Client: The target is an MmcQ/YjbR family DNA-binding protein from the Terrabacteria group.

Target sequence: MTYERFRRLCLAQPEAEQVETWGEATFRVRGRIFAIASPEGQSVSLKASLDDQAGLVAMDPKTFSPSAYTGRFGWVRVRLAGLGVELGEKLVRNAWERTAPRRLVGQNARRR

Starting antibody Fv, numbered sequentially along each chain: VH: EVQLVESGGGLIQPGGSLRLSCVVSGFTVSSYPMSWIRQAPGKGLEWVSVILRSGSTYYADSVKGRFTISRDSSQNTLYLQMNSLRAEDTAVYYCARTFVIIDAWGQGTLVTVSS VL: DIQMTQSPSPLSASVGDRVTITCQASQDIRADVNWYQQKPGKAPKLLIHDATDLGAGVPSRFSGSGSGTDFTFTISSLQPEDIATYYCQQLYENTLTFGGGTKVEIK

This is the structural model for those sequences.
């Protein structure tokens, strides 16, 4: 997956916005961060759980690793070149769902 | 393993200058935002400065114009040049890897500014 | 610089008490608040990031809430090992600011 595709996936989430923080692109819902892009655009970080992080790393350790900053909070670092579009969509959506207020997640689920 | 080791602290007179060093291992110093954070004896934590991946630098108002943060990727070292030192600069100075959290800290180096 | 006003300081409580510490930011900082525990002679330990998210291995008695300008840190049942100074910290702009700290003592 390309960086621009990843960016578009993040911004397609309900109420998502891109905010620069300390020179990094952060993707947020209601002010909380669910994704961070590296300046090089080769890797990104996604909010997940410790269990999902462990599963992704075990499945493909060349593509997935614990995030350098927030890995102990379940964030996963993703090498974009190894990320397929279908899994990328699921991971971005899951990151948003873990971050968004329960009301907003519930409203979005009803629309599907 | 991530390690940060500060050095260069000591006793200095007001108006003097001192250069702190922080040697990092387990990562490249230029690949992460890096900060200096200080704590005066018996006091709270105070952020001093940051250098971003881009090389852009930012300073707390209390040290602007007196302190300069820099790095040297070939030595994997972060620096803090402290000029025009004042008694209120007396603190333990920590090197830290920072972004959305402060995820690694050094052990600190003591700077004492006293006549 | 963004100011973080932390209260109370100090705080005395008994084992088993619910402890609440607050921070107020001088401007809207979204949820860009972390909470640290510092024991004497040690570097601070991150407990909570992004206002609400508990770190791995952090006991569930610790929690955080808030957004905008008002943030709360809670220990639901104070334990003897929770004697420490607690700090809020913001990262909203290209600067960092700590709250003044709250020293928690057992009484």
């Amino acid at each position: 997956m390309t960086y621009e595709r990843f960016r578009r996936l993040c911004l397609a989430q309900p109420e998502a916005e891109q905010v620069e923080t300390w020179g990094e692109a952060t993707f947020r819902v209601r002010g909380r961060i669910f994704a961070i892009a590296s300046p090089e655009g080769q890797s990104v970080s996604l909010k997940a759980s410790l269990d999902d992080q462990a599963g992704l790393v075990a499945m493909d350790p060349k593509t997935f690793s614990p995030s350098a900053y927030t890995g102990r909070f379940g964030w996963v670092r993703v090498r974009l070149a190894g990320l397929g579009v279908e899994l990328g969509e699921k991971l971005v959506r899951n990151a948003w769902e873990r971050t968004a207020p329960r009301r907003l997640v519930g409203q979005n689920a009803r629309r599907r | 393993e991530v390690q940060l080791v500060e050095s260069g602290g000591g006793l200095i007179q007001p108006g003097g200058s001192l250069r702190l060093s922080c040697v990092v291992s387990g990562f490249t110093v230029s690949s992460y935002p890096m900060s200096w954070i200080r704590q005066a004896p018996g006091k709270g934590l105070e952020w001093v400065s940051v250098i971003l991946r881009s090389g852009s630098t930012y300073y707390a108002d209390s040290v602007k114009g007196r302190f300069t943060i820099s790095r040297d990727s070939s030595q994997n070292t972060l620096y803090l040049q402290m000029n025009s030192l004042r008694a209120e600069d007396t603190a333990v100075y920590y090197c830290a890897r920072t972004f959305v959290i402060i995820d690694a800290w050094g052990q600190g180096t003591l700077v004492t500014v006293s006549s | 610089d963004i100011q973080m006003t932390q209260s109370p300081s100090p705080l005395s409580a008994s084992v088993g008490d619910r402890v609440t510490i607050t921070c107020q930011a001088s401007q809207d900082i979204r949820a860009d608040v972390n909470w640290y525990q510092q024991k004497p002679g040690k570097a601070p330990k991150l407990l909570i990031h992004d206002a609400t998210d508990l770190g791995a291995g952090v006991p569930s008695r610790f929690s955080g809430s808030g957004s905008g300008t008002d943030f709360t840190f809670t220990i639901s049942s104070l334990q003897p090992e929770d004697i420490a100074t607690y700090y809020c910290q913001q990262l909203y702009e290209n600067t960092l600011t700590f709250g003044g700290g709250t020293k928690v003592e057992i009484k």

Consultant: All structures and binding changes here come from a computational model assessing predicted interfaces, not from measurement.

Client: In the first trial, could heavy S35P + light D53Y weaken the interaction with the target?

Consultant: Yes, it is predicted to weaken it, so the starting design remains the baseline. Light D53 forms salt bridges with target R32 and K47, whereas tyrosine only rests against K47. The bridge from light D50 to target R32 also goes. Losing these charge pairs is a plausible cause, but proline at heavy 35, where serine grazes target W22, may contribute.

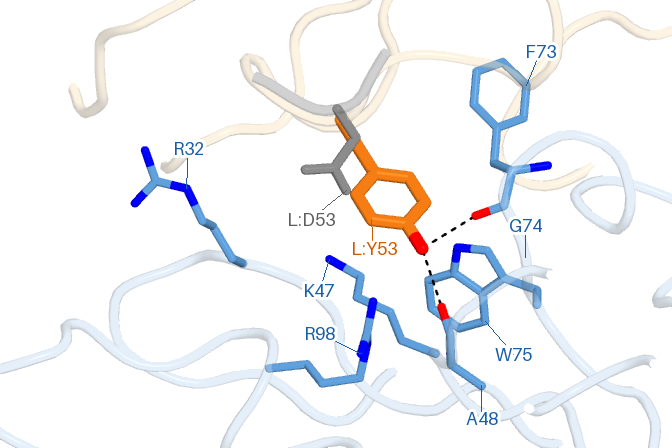
Light D53Y near target R32 and K47, with the old side chain gray, the new one orange and target residues blue. Here and below, any dashes link polar atoms that lie close in one sampled model; only those that persist from model to model count as bonds in the text.

Client: Does heavy L52F + heavy D103E retain, exceed or fall short of the baseline's binding?

Consultant: It retains it in the model, and neither substitution is kept. Phenylalanine at heavy 52 lies against target W22, as leucine does. The longer acid at heavy 103 only skims target Y69, and heavy R53 loses its salt bridge to target E40, with no evident net cost.

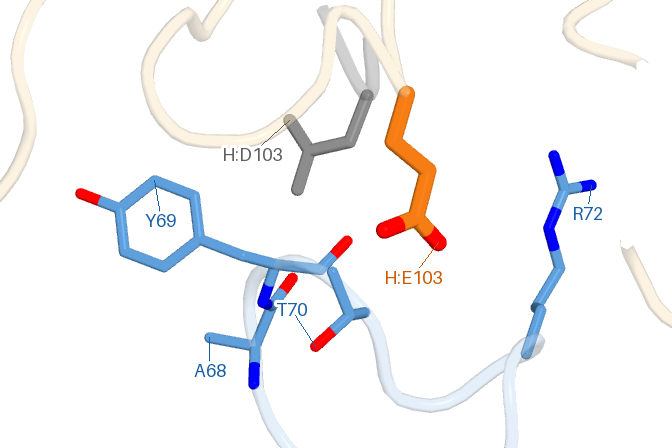
Heavy D103E beside target A68, Y69, T70 and R72.

Client: Does heavy R97K + light D32E tend to improve or spoil binding?

Consultant: It is predicted to do neither, so the baseline stands. Both substitutions preserve charge. Light E32 keeps the salt bridge to target R28, while heavy K97 settles against target Y69. A few contacts appear elsewhere without bringing an advantage.

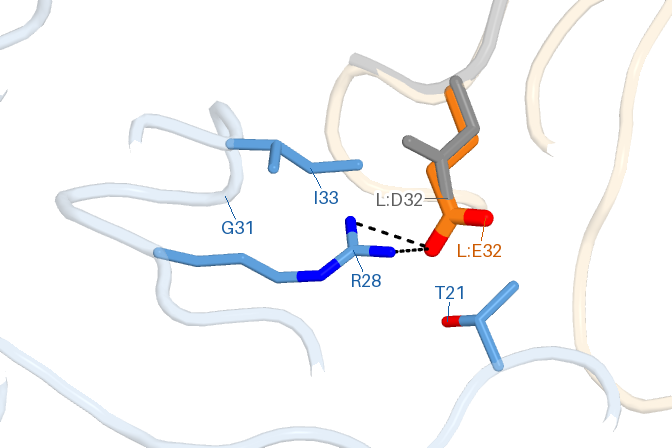
Light D32E with target T21, R28, G31 and I33.

Client: Assume heavy P33G + light L91I is introduced. Is binding predicted to drop?

Consultant: Yes, sharply, and the pair is discarded. Both original residues press against target W22. The variant has no reliable pose, so its contacts cannot be read. Removing the proline ring and shifting the leucine's branch point may spoil the fit around the tryptophan, but their effects cannot be separated.

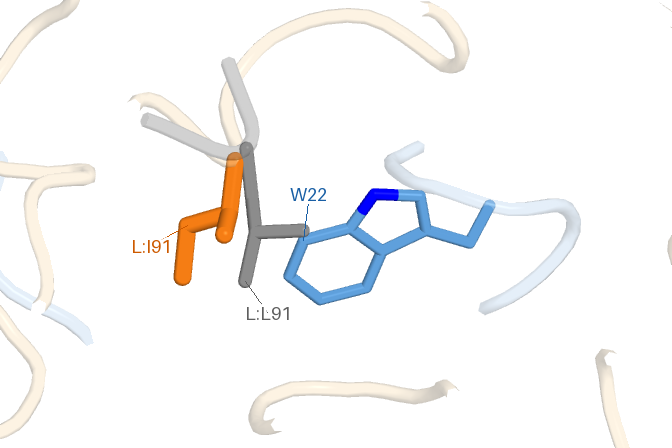
Light L91I next to target W22.

Client: Is the heavy Y32F variant a weaker or stronger partner for the target?

Consultant: Neither, by prediction, and it is not adopted. Both rings lie against target A68 and Y69, which suggests that the hydroxyl of heavy Y32 is dispensable.

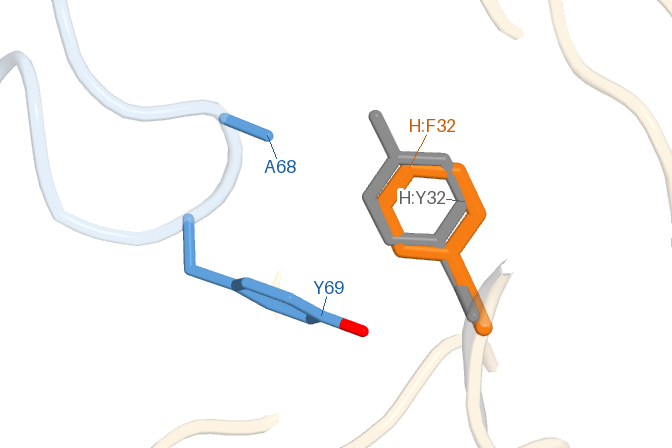
Heavy Y32F beside target A68 and Y69.

Client: Could light T52R + light E93R weaken the interaction?

Consultant: Unlikely; it is expected to strengthen it, and this becomes the baseline. Light 52 trades a hydrogen bond to target R32 for packing against it, despite their shared positive charge. Light 93 gains a backbone-to-backbone hydrogen bond with target W22. Removing an acid near a stretch bearing target E20 and E24 might also help, but neither substitution can take sole credit.

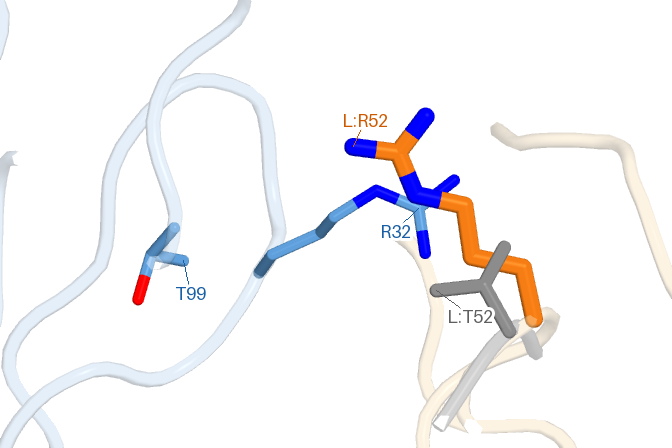
Light T52R with target R32 and T99.

Client: Does heavy Y32Q retain, exceed or fall short of this baseline's binding?

Consultant: It falls short in the prediction, so tyrosine stays. Glutamine still meets target Y69 but loses A68, and backbone hydrogen bonds from heavy T98 to target Y69 and from light L91 to target W22 disappear. Since phenylalanine is tolerated here, the aromatic ring seems to be what counts.

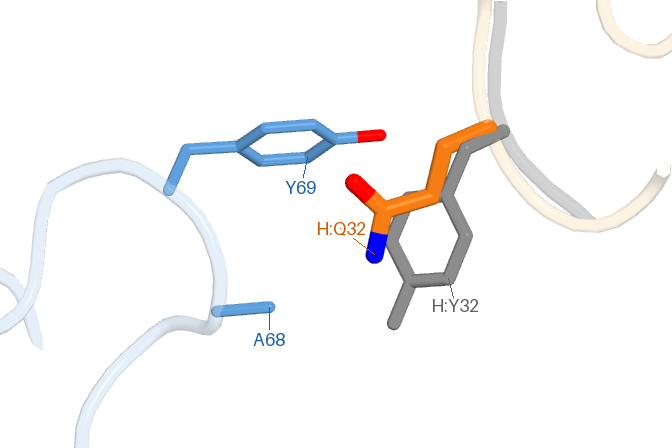
Heavy Y32Q beside target A68 and Y69.

Client: Tell me whether light Y92S tends to improve or spoil binding.

Consultant: It improves predicted binding and joins the baseline. The tyrosine only brushes target V19, and serine makes no lasting contact. However, light R30 now lies against target V19 and R28, despite the latter's like charge, while light R93 loses a hydrogen bond to target W22. Any benefit seems indirect, perhaps from letting neighbors resettle.

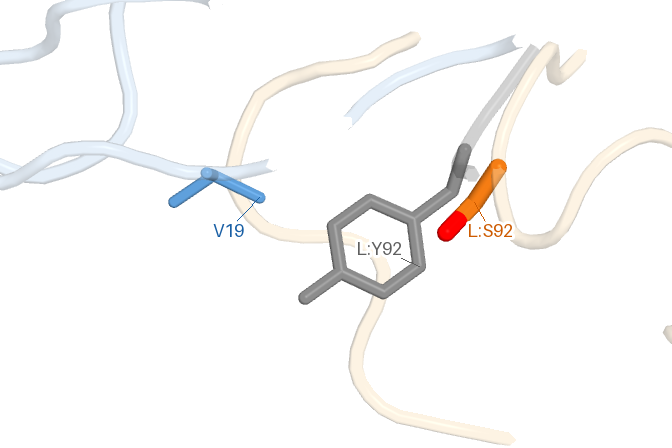
Light Y92S near target V19.

Client: Suppose the trial is heavy D103N + light R30D. Is binding predicted to drop?

Consultant: Yes, it is, and the baseline is unchanged. Light R30 bridges to target E17 and touches V19, R28 and G31. Aspartate bridges to target R28 instead, but gives up E17 and V19. Heavy N103 also loosens from target Y69. Either change could be responsible; turning a like-charge contact into a salt bridge does not guarantee a net gain.

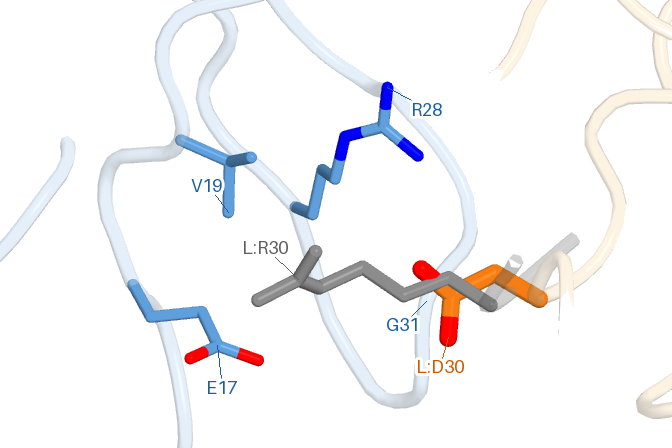
Light R30D among target E17, V19, R28 and G31.

Client: Is heavy F99S + light D53S a weaker or stronger partner?

Consultant: Much weaker, the model predicts, so both are dropped. Heavy F99 spans target T21, W22, E24, I36 and Y69, whereas serine only touches Y69 and hydrogen-bonds to E24. At light 53, salt bridges to target R32 and K47 become hydrogen bonds. Small polar groups probably cannot replace both broad packing and charge pairing.

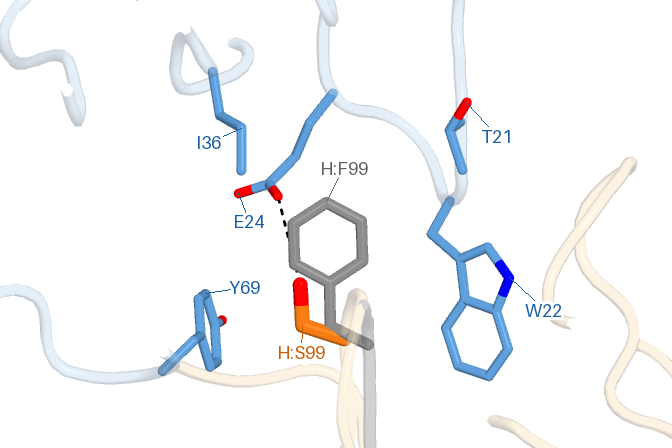
Heavy F99S with target T21, W22, E24, I36 and Y69.

Client: Could light R93K weaken the interaction?

Consultant: Unlikely; predicted binding stays similar, and arginine remains. Neither residue holds a steady contact with the target in this background, and both are positive, which fits the lack of change.

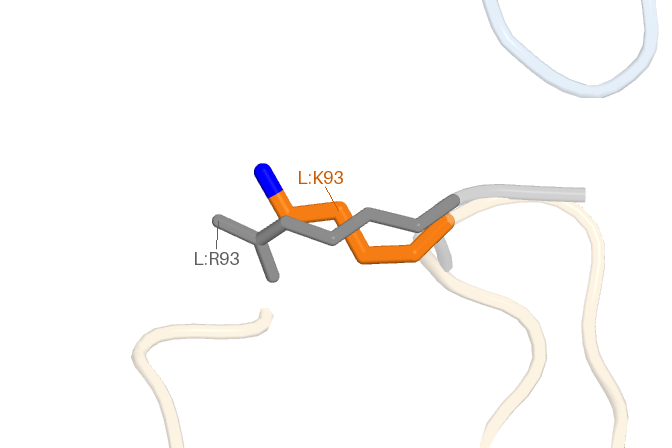
Light R93K, with no target residue close enough to be drawn.

Client: Does light T95G retain, exceed or fall short of the baseline's binding?

Consultant: It is computed to fall short and is set aside. Both residues only graze target W22, but the neighbors shift: light L91 and N94 lose hydrogen bonds to that tryptophan, although light S92 gains one and light L91 gains packing. Glycine's flexibility may unsettle this loop, CDR-L3.

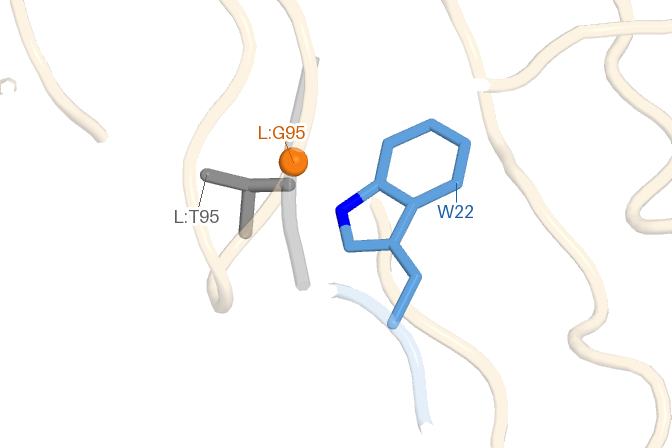
Light T95G near target W22.

Client: Would heavy T98F + heavy F99W tend to improve or spoil binding?

Consultant: It is predicted to spoil it, so neither is kept. Heavy F98 still meets target W22 but lacks the backbone hydrogen bond to target Y69. Heavy W99 holds target E24 and I36 while losing T21, W22 and Y69. The extra bulk seems to fit this part of CDR-H3 less well.

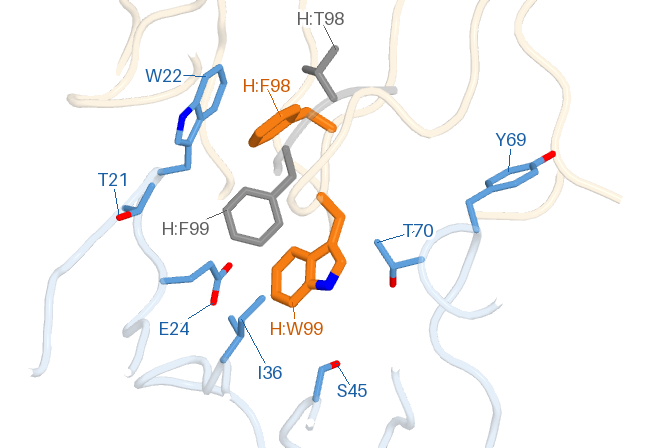
Heavy T98F + heavy F99W with target T21, W22, E24, I36 and Y69.

Client: Assume heavy T98R + heavy F99L instead. Is binding predicted to drop?

Consultant: Yes, by a large margin, and the baseline holds. Heavy R98 gains a salt bridge to target E24 and a hydrogen bond to S45, but leaves W22 and Y69. Heavy L99 keeps only target W22 from phenylalanine's broad footprint. Heavy Y32 and R97 also lose target Y69, and heavy P33 loses target W22. The new polar bonds apparently cannot offset the disrupted packing.

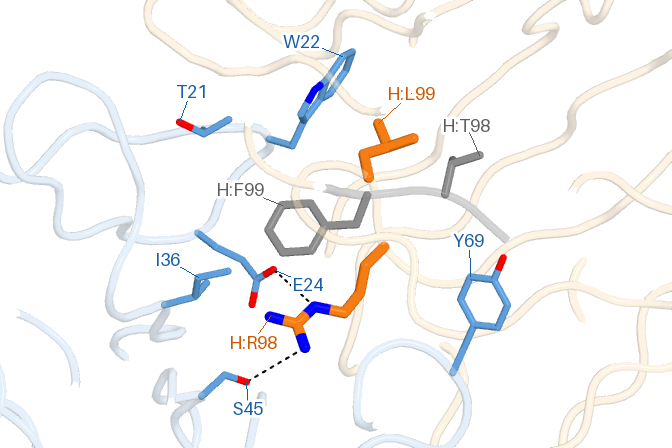
Heavy T98R + heavy F99L with target W22, E24, S45 and Y69.

Client: Is light R52T + light N94G a weaker or stronger partner?

Consultant: Far weaker in the prediction, and it is rejected. Light 52 returns to hydrogen-bonding with target R32. Light G94 loses both asparagine's packing on target W22 and its hydrogen bond to that residue's backbone. Another glycine in CDR-L3 may be costly, but the reversal at light 52 could share the blame.

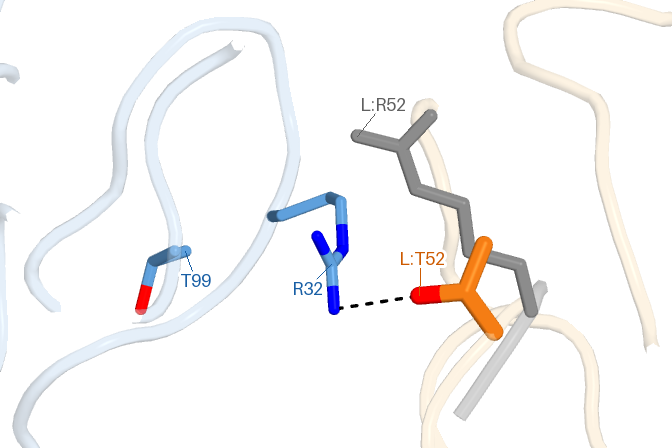
Light R52T with target R32 and T99.

Client: Could light G55I weaken the interaction?

Consultant: Yes, it is expected to, so glycine stays. Glycine scarcely reaches target F73, while isoleucine contacts both R72 and F73. Yet heavy I101 loses target F73, and light A56 loses target R72. The added side chain seems to displace existing contacts.

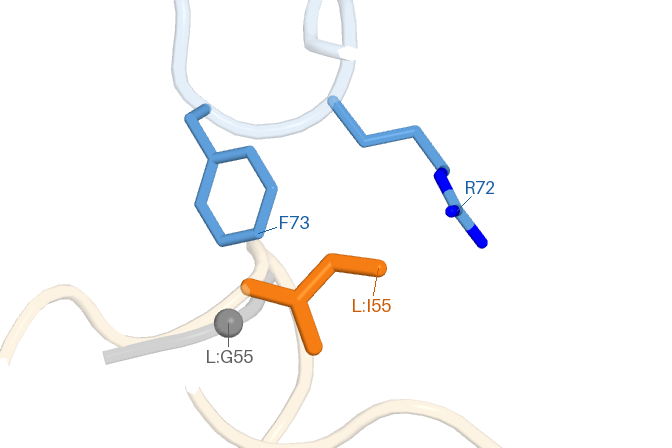
Light G55I beside target R72 and F73.

Client: Does heavy P33F retain, exceed or fall short of the baseline's binding?

Consultant: It exceeds it in the model and becomes the baseline. Proline touches only target W22. Phenylalanine keeps that contact, reaches target E24 and makes a backbone hydrogen bond to target Y69. A larger ring and a backbone NH, which proline lacks, plausibly explain the gain, even though heavy R97 leaves target Y69 and light N94 loses its bond to the target W22 backbone.

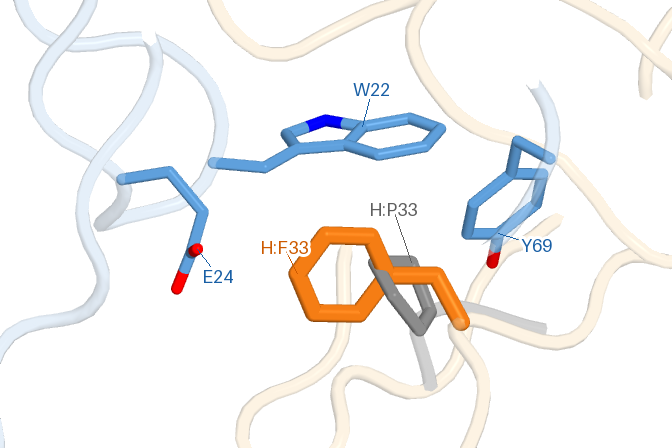
Heavy P33F with target W22, E24 and Y69.

Client: Does light D32S + light S92Y tend to improve or spoil binding?

Consultant: It is predicted to improve it, and both are carried forward. Light S32 replaces the salt bridge to target R28 with a hydrogen bond. The restored light Y92 now lies against target V19 and R28 and makes a backbone hydrogen bond to T21, while light A31 gains one with target G31. Since removing this tyrosine helps when light 32 is aspartate, its value seems to depend on its surroundings. The smaller light S32 may make room for it, though no trial isolates that.

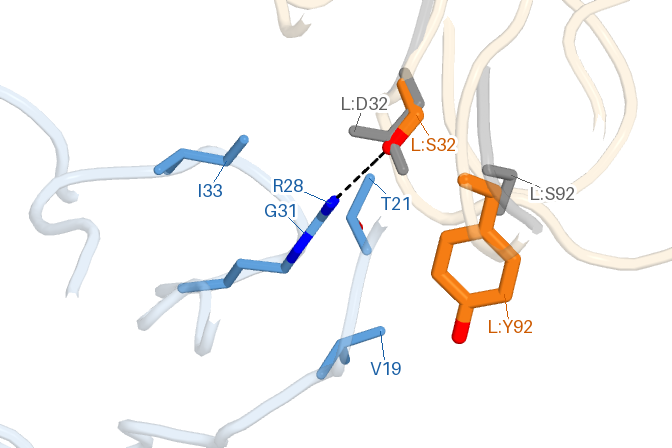
Light D32S + light S92Y with target V19, T21, R28 and G31.

Client: Which design is best overall?

Consultant: The one carrying heavy P33F + light D32S + light T52R + light E93R, with light 92 back at its original tyrosine. It is predicted to bind far better than the start, with a confidently modelled interface.

Final sequence: VH: EVQLVESGGGLIQPGGSLRLSCVVSGFTVSSYFMSWIRQAPGKGLEWVSVILRSGSTYYADSVKGRFTISRDSSQNTLYLQMNSLRAEDTAVYYCARTFVIIDAWGQGTLVTVSS VL: DIQMTQSPSPLSASVGDRVTITCQASQDIRASVNWYQQKPGKAPKLLIHDARDLGAGVPSRFSGSGSGTDFTFTISSLQPEDIATYYCQQLYRNTLTFGGGTKVEIK

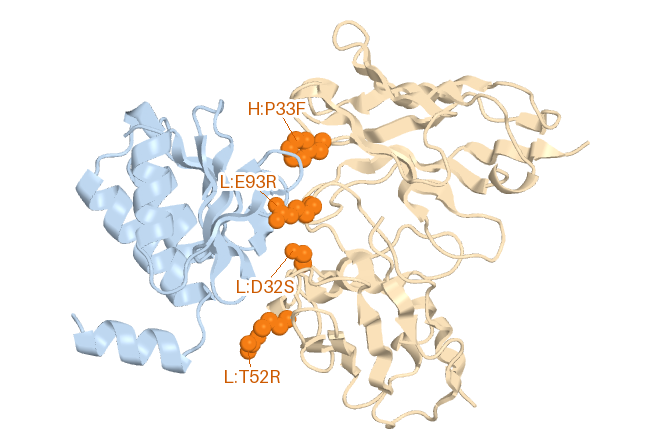
The whole final complex, with the target pale blue, the binder pale orange and side chains that differ from the start as orange spheres.

Client: What does this target want from a binder?

Consultant: The predictions favor a largely hydrophobic enclosure for target W22, built from heavy F33, W47, V50, L52, Y58 and T98 and light L91 and L96, with backbone hydrogen bonds from CDR-L3. Around target Y69, they favor an aromatic ring at heavy 32 and phenylalanine at heavy 33, both supported by single substitutions. Heavy T98 and F99 also look worth keeping, though that evidence comes from pairs. Target F73 is covered by heavy I101 and light L46, H49 and A56.

Among the charged contacts, the favored design pairs light D53 with target R32 and K47, light R30 with target E17, and heavy R53 with target E24. It has arginine at light 52 and 93, where lysine at 93 appears equivalent. Beside target R28, light S32 and Y92 are favored as a combination.

The predictions argue against glutamine at heavy 32, glycine at light 95 and a bulky isoleucine at light 55. Less directly, from paired substitutions, they discourage glycine at heavy 33 or light 94, large residues at heavy 98 and loss of the acid at light 53. A new contact is best judged together with what its neighbors lose.